Side-chain replacements in a minibinder against a Terriglobus roseus DUF2147 protein

The target was a DUF2147 domain-containing protein from Terriglobus roseus, possibly a single domain of the full protein.

Target sequence: MRVFGAASLLLMCGFLQLSTNVVRAQQNGILGYWKEPGGSVIHVATCGKDVCATLAAISPTAPGRVDNNNPDAGLRTRSLCGLRLGEGFQMVNPTKAEDGKLYDPKSGRTYNGRMESHGDVLSLRGYVGISLLGRTEKWNRTSETAVCKQ

Its site combined strands bearing Arg109, Tyr111, Arg114, Glu116, Arg125 and Arg135 with a largely hydrophobic loop running from Val128 to Leu133. The 91-residue binder approached it with an N-terminal loop, its first two helices and the loop after helix 2.

Starting binder: NNAPLDMSDEELTAAKVQYFRENIGSPEAIKSAISAIEFEMLTEEEVDQIAEVYREAGMTEIADLIQEGRREYVANGGYSEALEKLREIAQ

Predicted starting complex, target first:
Amino acid sequence: MRVFGAASLLLMCGFLQLSTNVVRAQQNGILGYWKEPGGSVIHVATCGKDVCATLAAISPTAPGRVDNNNPDAGLRTRSLCGLRLGEGFQMVNPTKAEDGKLYDPKSGRTYNGRMESHGDVLSLRGYVGISLLGRTEKWNRTSETAVCKQ
Amino acid sequence: NNAPLDMSDEELTAAKVQYFRENIGSPEAIKSAISAIEFEMLTEEEVDQIAEVYREAGMTEIADLIQEGRREYVANGGYSEALEKLREIAQ
């Protein structure tokens, strides 16, 4: 009773606390799953030396699931699910990446991109020319995961 | 260079307007305004404030073309003669 029960319970409690702390620490930066205002889920992850953003789930209210507005006619039939929307981001620190490209399938336009997280909010700026001449969207961290195949 | 991502909308607008004030004689600033209009990176209010920077400097033709450029671009679904004239001026 004294050796088996008490020692086993203490080890299990300590292990669970360690696991919780590791998960919380890993969710401080730009990496992870983010919900954009329209309800789609974006996965921000490392891709080689860069950071990329991939469409992980399409909002139920999205107008379509195909890249109809792409300026390249040869790409207009491709699926949006699993599409790389962001690429080439250079990580400056865990909460900031710069000098990326962002593709918006609604407009078919590609912007220069920056992103920065503050807790559970990710700010993405798409811009042309200088970073000042742009627009910023705010995405919320989510526990929802990919339903689109990579 | 890189404006902070945590600026308020009002701070960002003021910074945009200040950029044009500081670069009033530059062809590059005019090209930037054209691109920002075409990519819908400026609100109508921001376009009006930028045009006023040029108007206050006595550049009334450029100011008028900036405002008409945005209005035409929206109304015509992605085309404006005023923006083309601005592009020629910036050459």
């Amino acid at each position: 009773m004294r050796v088996f029960g008490a020692a086993s319970l203490l080890l299990m409690c300590g292990f669970l606390q360690l696991s919780t702390n590791v998960v919380r620490a890993q969710q401080n930066g730009i990496l992870g799953y983010w919900k954009e205002p329209g309800g789609s889920v974006i996965h921000v992850a490392t891709c080689g030396k860069d950071v990329c953003a991939t469409l992980a789930a399409i909002s139920p209210t999205a107008p379509g699931r195909v890249d109809n507005n792409n300026p390249d006619a040869g790409l207009r039939t491709r699926s949006l699910c699993g599409l790389r929307l962001g690429e080439g981001f250079q990580m400056v620190n865990p909460t900031k990446a710069e000098d990326g490209k962002l593709y918006d399938p609604k407009s078919g336009r590609t912007y220069n991109g920056r992103m920065e997280s503050h807790g559970d909010v990710l700010s993405l700026r798409g811009y042309v020319g200088i970073s000042l001449l742009g627009r910023t969207e705010k995405w919320n961290r989510t526990s929802e995961t990919a339903v689109c195949k990579q | 260079n890189n404006a902070p991502l945590d600026m308020s909308d009002e701070e960002l607008t003021a910074a945009k307007v200040q950029y044009f004030r500081e670069n009033i004689g530059s062809p590059e600033a005019i090209k930037s305004a054209i691109s920002a209009i075409e990519f819908e990176m400026l609100t109508e209010e921001e376009v009006d404030q930028i045009a006023e920077v040029y108007r206050e400097a006595g550049m009334t033709e450029i100011a008028d073309l900036i405002q008409e450029g945005r209005r035409e671009y929206v109304a015509n679904g992605g085309y404006s003669e005023a923006l083309e004239k601005l592009r020629e001026i910036a050459q």

All structures and outcomes here were computed, and none came from a binding experiment. Each variant was built on the best design so far and compared with it. Replacements always refer to the binder.

F39N made predicted binding much weaker. In helix 2, Phe39 had rested against the target's Arg109, Tyr111 and Val128, whereas the variant could not be placed reliably. Asparagine is short and polar, and probably could not cover that patch as the ring had.

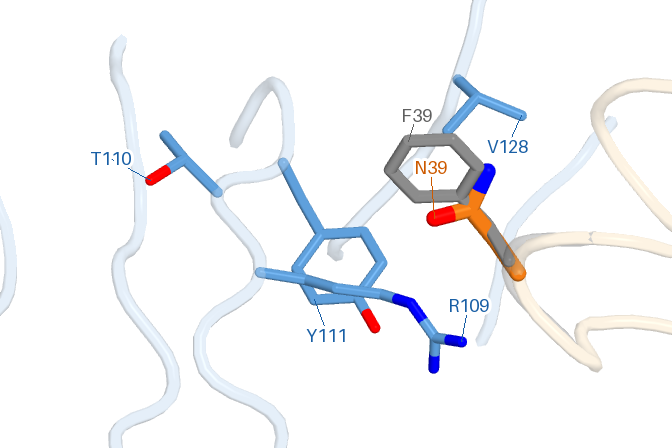
F39N overlaid on the earlier pose near target Arg109, Tyr111 and Val128, with the old side chain gray, the new one orange and target residues blue. In every panel, a dashed line is a polar contact in that particular model; the discussion ignores those that don't recur across predictions.

With E38R, predicted binding again fell sharply. The binder's Glu38 had formed a backbone hydrogen bond with target Arg109, and no dependable pose emerged after the replacement. A backbone bond does not explain a side-chain preference, though added positive charge may have suited this arginine-rich site poorly.

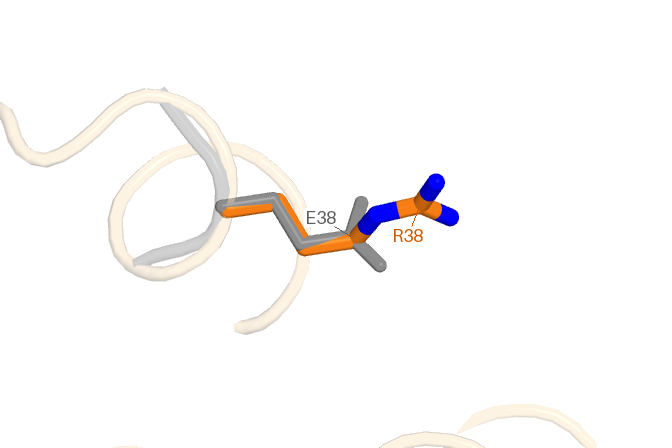
E38R overlaid on the earlier pose, with no target residue near enough to draw.

The pair Y19H/E38S also gave far weaker predicted binding. Tyr19 in helix 1 had lain against target Ile130, and histidine offered a smaller, more polar ring, while serine removed the acid at binder position 38. The pose became uncertain, and either change could have been responsible.

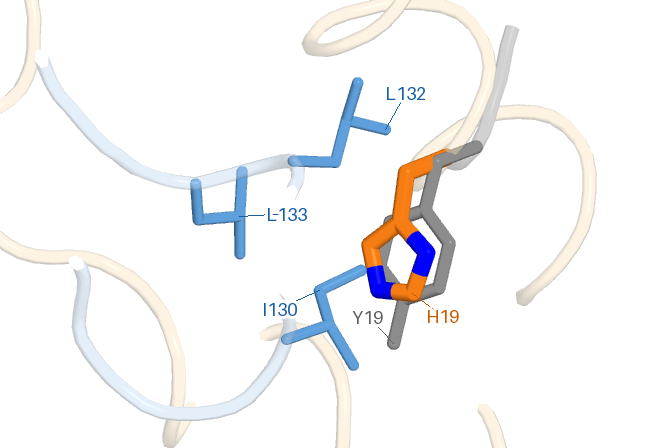
Y19H overlaid on the earlier pose beside target Ile130, Leu132 and Leu133.

S32W left predicted binding about the same. Ser32 in helix 2 had only grazed target Leu133, while tryptophan settled against both Gly129 and Leu133. The added contact brought no evident benefit, so serine stayed.

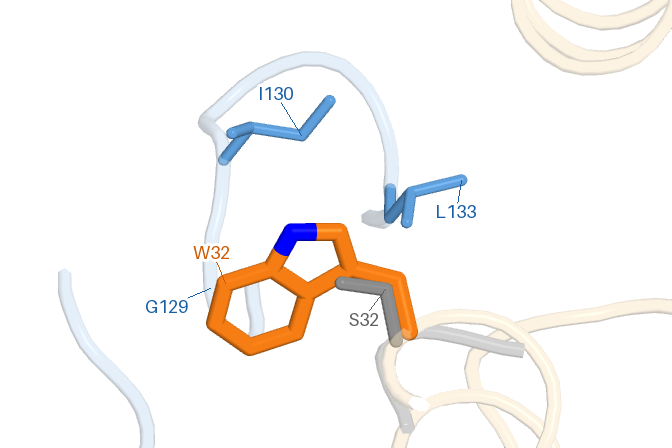
S32W near target Gly129, Ile130 and Leu133.

L12D strengthened predicted binding and was carried forward. Leu12 in helix 1 had leaned on target Arg125, and aspartate turned that contact into a salt bridge, a likely source of the gain. The binder's N-terminal loop adjusted too: Leu5 gained backbone hydrogen bonds with target Glu116 and Ser123, while Pro4 lost its own with Arg125. Binder Ala3 and Ala15 lost contact with target Leu132.

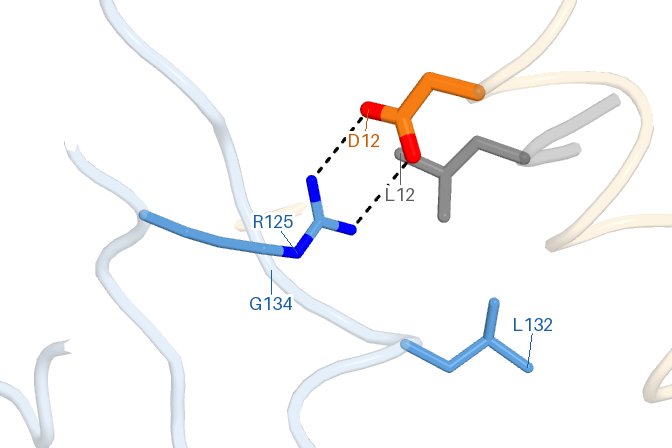
L12D with target Arg125, Leu132 and Gly134.

Predicted binding grew stronger with D12E/F39M, which became the best design so far. Glu12 kept the salt bridge to target Arg125. Phe39 had by then touched only the target's Tyr111 and Val128, whereas Met39 also reached Arg109 and made a backbone hydrogen bond with Tyr111. Binder Ala3 regained target Leu132, and Leu5 lost its new hydrogen bonds. Flexible methionine may have fitted the patch better, but neither replacement was tested alone.

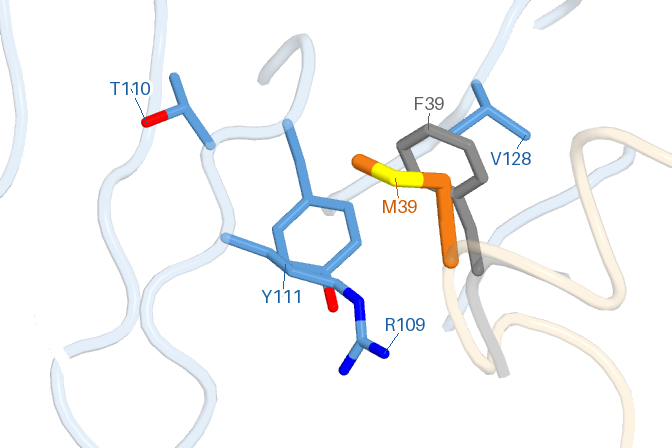
F39M against target Arg109, Tyr111 and Val128.

A36P weakened predicted binding. Ala36 in helix 2 had just brushed target Val128 and Leu133, and proline pressed against both. Binder Leu5 recovered its backbone bonds and Asp6 met target His118, but Ala3 lost target Leu132. Proline lacks the amide hydrogen that a helix uses, so backbone strain may have outweighed the closer contact.

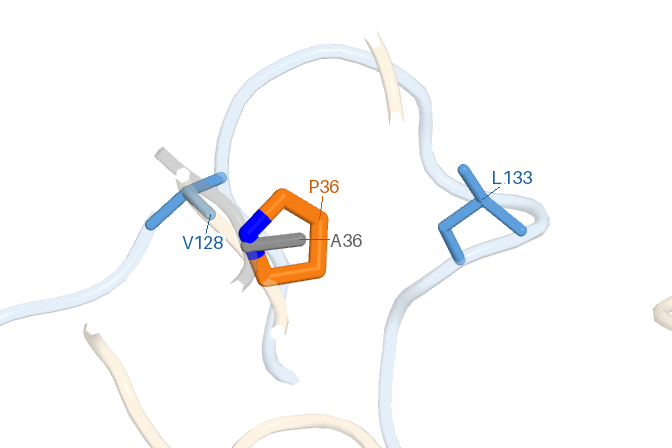
A36P beside target Val128 and Leu133.

For N2H/M41E, predicted binding was much weaker. Binder Asn2 had hardly reached target Arg114 and Ser131, while histidine lay against the former and hydrogen-bonded to the latter. After helix 2, Met41 had nestled among target Tyr111, Val128, Gly134 and Arg135, and glutamate retained only Tyr111 and Gly134. A charge in that partly nonpolar spot was the likelier problem, though the pairing left this unproven.

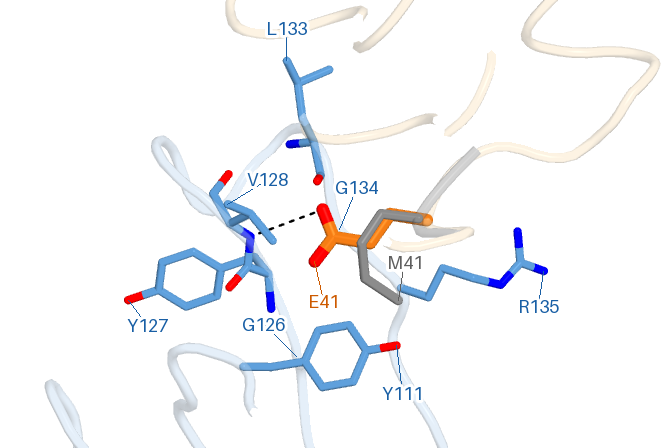
M41E among target Tyr111, Val128, Gly134 and Arg135.

A3L led to weaker predicted binding. Ala3 in the N-terminal loop had made a backbone hydrogen bond with target Arg114 and sat against Ser131 and Leu132. Leucine kept the bond and Leu132 but traded Ser131 for Arg125, suggesting that the larger side chain fitted less comfortably beside the target's loop.

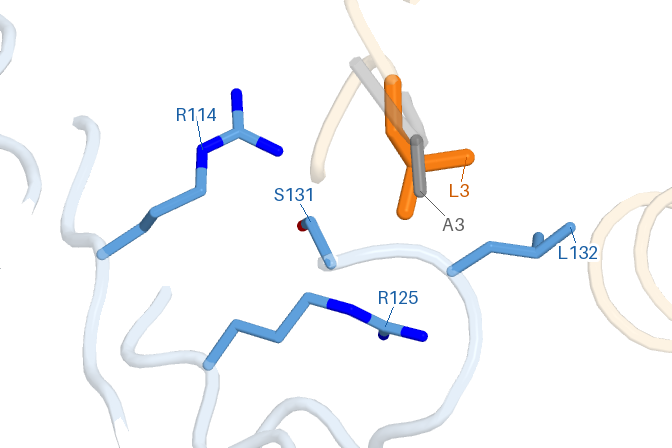
A3L near target Arg114, Arg125, Ser131 and Leu132.

L42N made predicted binding far weaker. Leu42, in the loop after helix 2, had only skimmed target Leu133 and Arg135. Asparagine made no consistent target contact, while binder Tyr19 picked up Leu133. These small changes did not explain the size of the loss; leucine may have supported the binder's own fold.

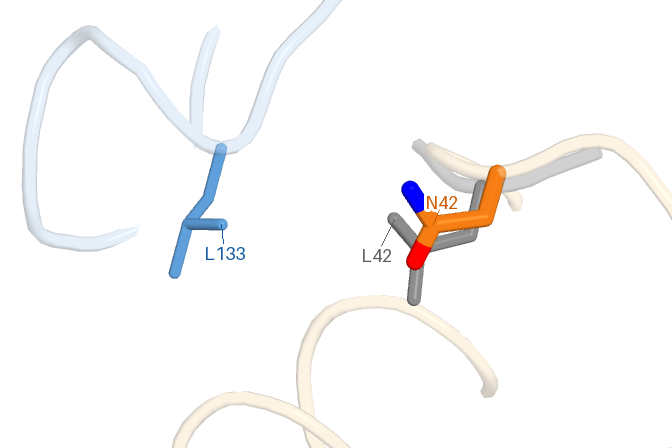
L42N near target Leu133.

S35Q made no appreciable difference to predicted binding and was not kept. Glutamine turned a glancing contact between helix 2 and target Val128 into a fuller one. As at binder position 32, more contact here was not enough to help.

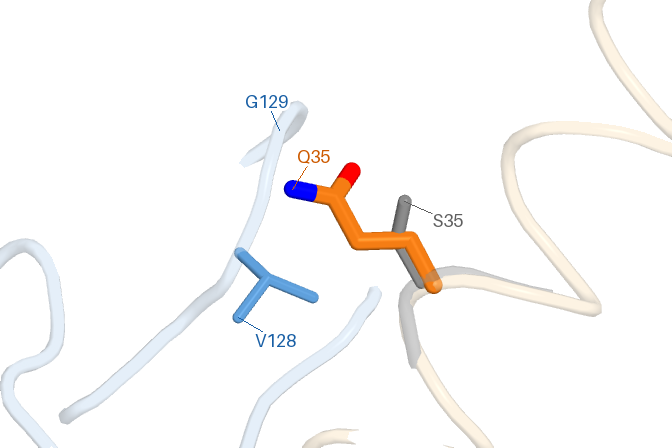
S35Q beside target Val128 and Gly129.

Y19F/M39L weakened predicted binding greatly. Phe19 kept the tyrosine's contacts with target Ile130 and Leu132. Leu39 held target Arg109, Val128 and the backbone bond with Tyr111, but stopped nestling against Tyr111, and binder Glu40 lost its packing with Arg109. Branched leucine may have lacked methionine's reach, although the missing hydroxyl at position 19 could also have mattered.

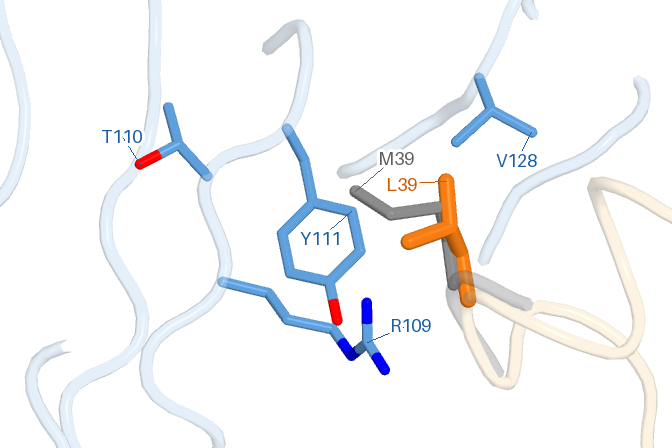
M39L with target Arg109, Tyr111 and Val128.

After F20N, predicted binding was much weaker. Phe20 in helix 1 had covered target Leu133, and the variant yielded no trustworthy pose. A small amide was presumably a poor partner for that leucine, and asparagine also tends to destabilize helices.

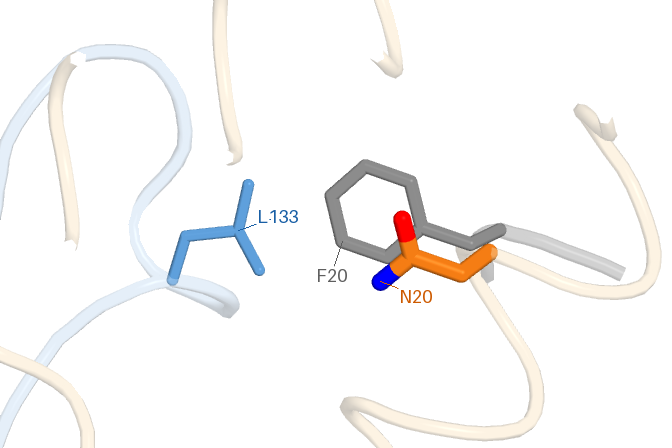
F20N near target Leu133.

M39E produced far weaker predicted binding. Glutamate formed a salt bridge with target Arg109 and kept both the Val128 contact and the backbone bond with Tyr111. Like leucine, however, it lost the packing against Tyr111 that methionine and phenylalanine had provided. Nonpolar cover of that ring seemed to matter more than pairing charges.

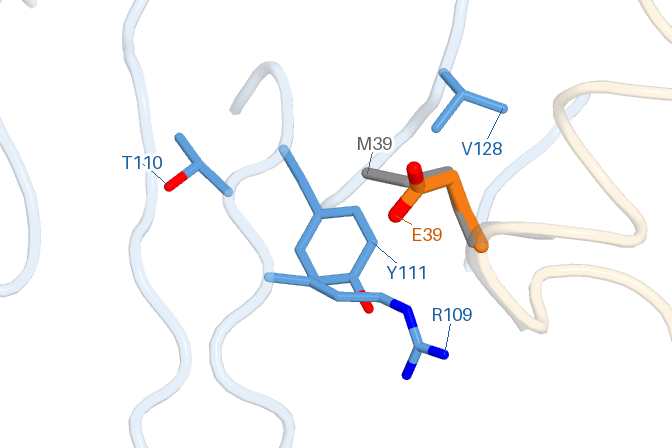
M39E beside target Arg109, Tyr111 and Val128.

Predicted binding dropped steeply with L5F/F20W. Binder Leu5 had lain across target Arg114, Glu116, Ser123 and Arg125, and phenylalanine added Met115 and Thr136. Trp20 still met target Leu133, but binder Tyr19 lost target Leu132. Either larger ring might have nudged the binder out of register, and their effects could not be separated.

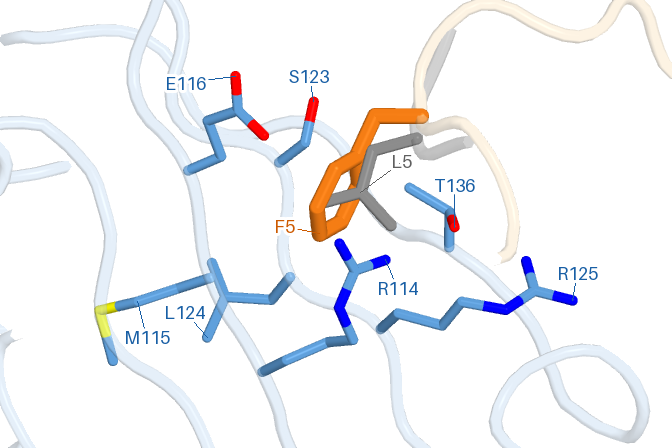
L5F over target Arg114, Met115, Glu116, Ser123, Arg125 and Thr136.

N1S/A3L gave weaker predicted binding. Binder Asn1 had hydrogen-bonded to the backbone of target Ser131, which the shorter serine scarcely reached. Leu3 again exchanged Ser131 for Arg125, while binder Leu5 regained its backbone bonds and Asp6 touched target His118. Since A3L alone had fared similarly, the cost of N1S was unclear.

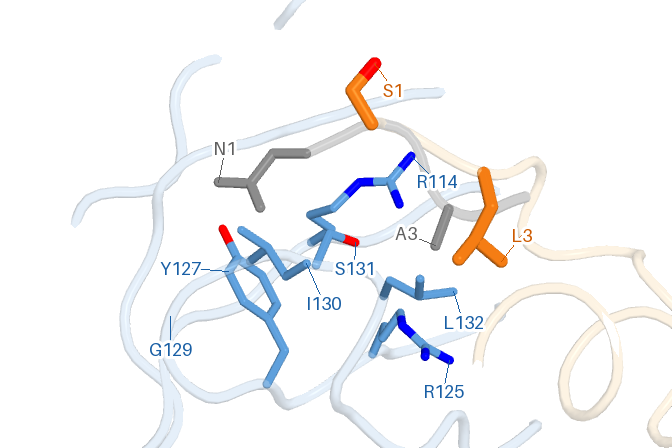
N1S and A3L near target Arg114, Arg125, Ser131 and Leu132.

With L5R, predicted binding became much weaker. Arginine made a salt bridge with target Glu116 but gave up leucine's contacts with Arg114, Ser123 and Arg125, and binder Ala3 lost its backbone bond with Arg114. Repulsion from the target's neighboring arginines plausibly outweighed the new ion pair.

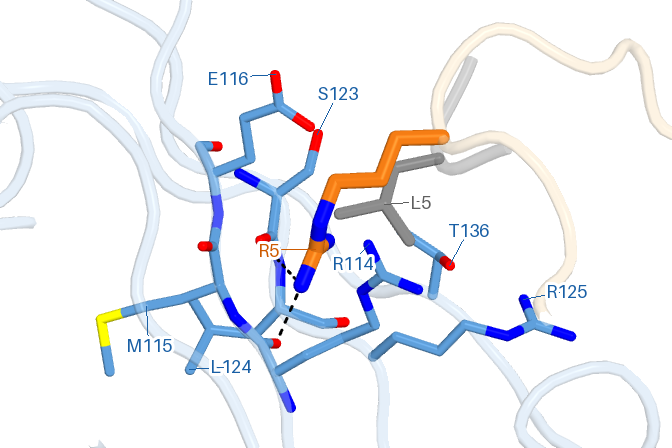
L5R near target Arg114, Glu116, Ser123 and Arg125.

A3Q/A15F also left predicted binding far weaker. Gln3 kept the backbone bond with target Arg114 but lost Ser131 and Leu132. In helix 1, Ala15 had fitted against that same leucine, which phenylalanine only brushed. Binder Leu5 and Asp6 gained the same contacts as with N1S/A3L. The space around target Leu132 may have suited small residues, though neither replacement was isolated.

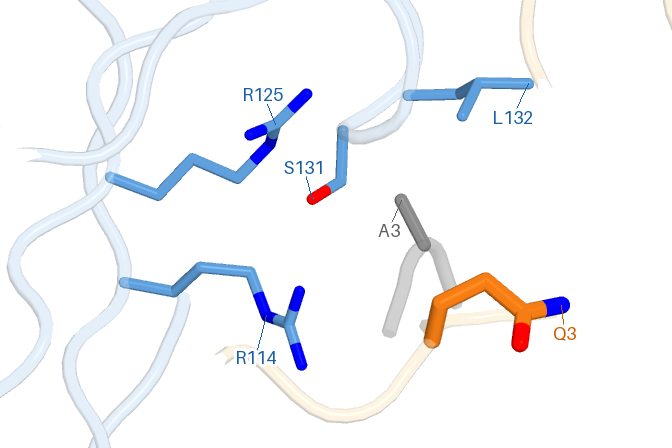
A3Q near target Arg114, Arg125, Ser131 and Leu132.

The best design overall came from the D12E/F39M variant and differed from the start by L12E/F39M. Its predicted binding was much stronger than the starting design's, and its interface was modelled with confidence.

Final binder: NNAPLDMSDEEETAAKVQYFRENIGSPEAIKSAISAIEMEMLTEEEVDQIAEVYREAGMTEIADLIQEGRREYVANGGYSEALEKLREIAQ

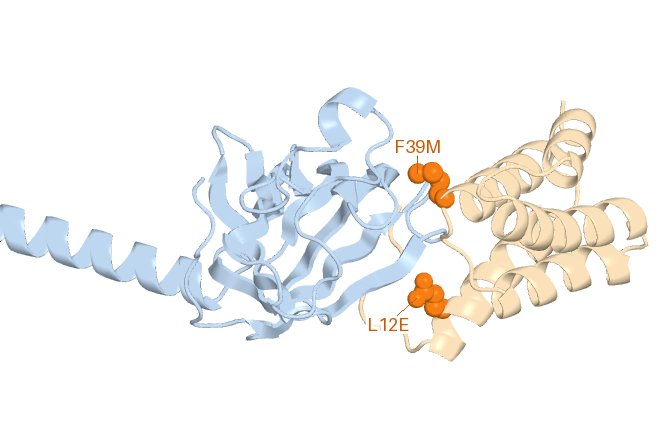
The final complex, with the target pale blue, the binder pale orange and the side chains that differ from the start as orange spheres.

Overall, the predictions favored an acid at binder position 12 to pair with target Arg125, and a long nonpolar side chain at 39 to cover Tyr111 and Val128, with methionine in the best combination. Around target Arg109 and Tyr111, they favored keeping binder Glu38 and Met41, along with Glu40, which formed a salt bridge to Arg109 but was never varied. Leu42 was worth retaining despite its minimal contact.

Along the target's hydrophobic loop, the favored arrangement had binder Tyr19 on Ile130 and Leu132, Phe20 on Leu133, and small alanines at 3 and 15 beside Leu132, while Leu5 covered the strands near Arg114. Support for Ala15, Tyr19 and Met41 came only from paired replacements.

The predictions argued against arginine at 5 or 38, asparagine at 20, 39 or 42, glutamate at 39, bulk at 3 and proline at 36. Larger side chains at 32 and 35 were tolerated without benefit. A new salt bridge helped at position 12, but at 5 and 39, where it displaced close packing, predicted binding was much weaker.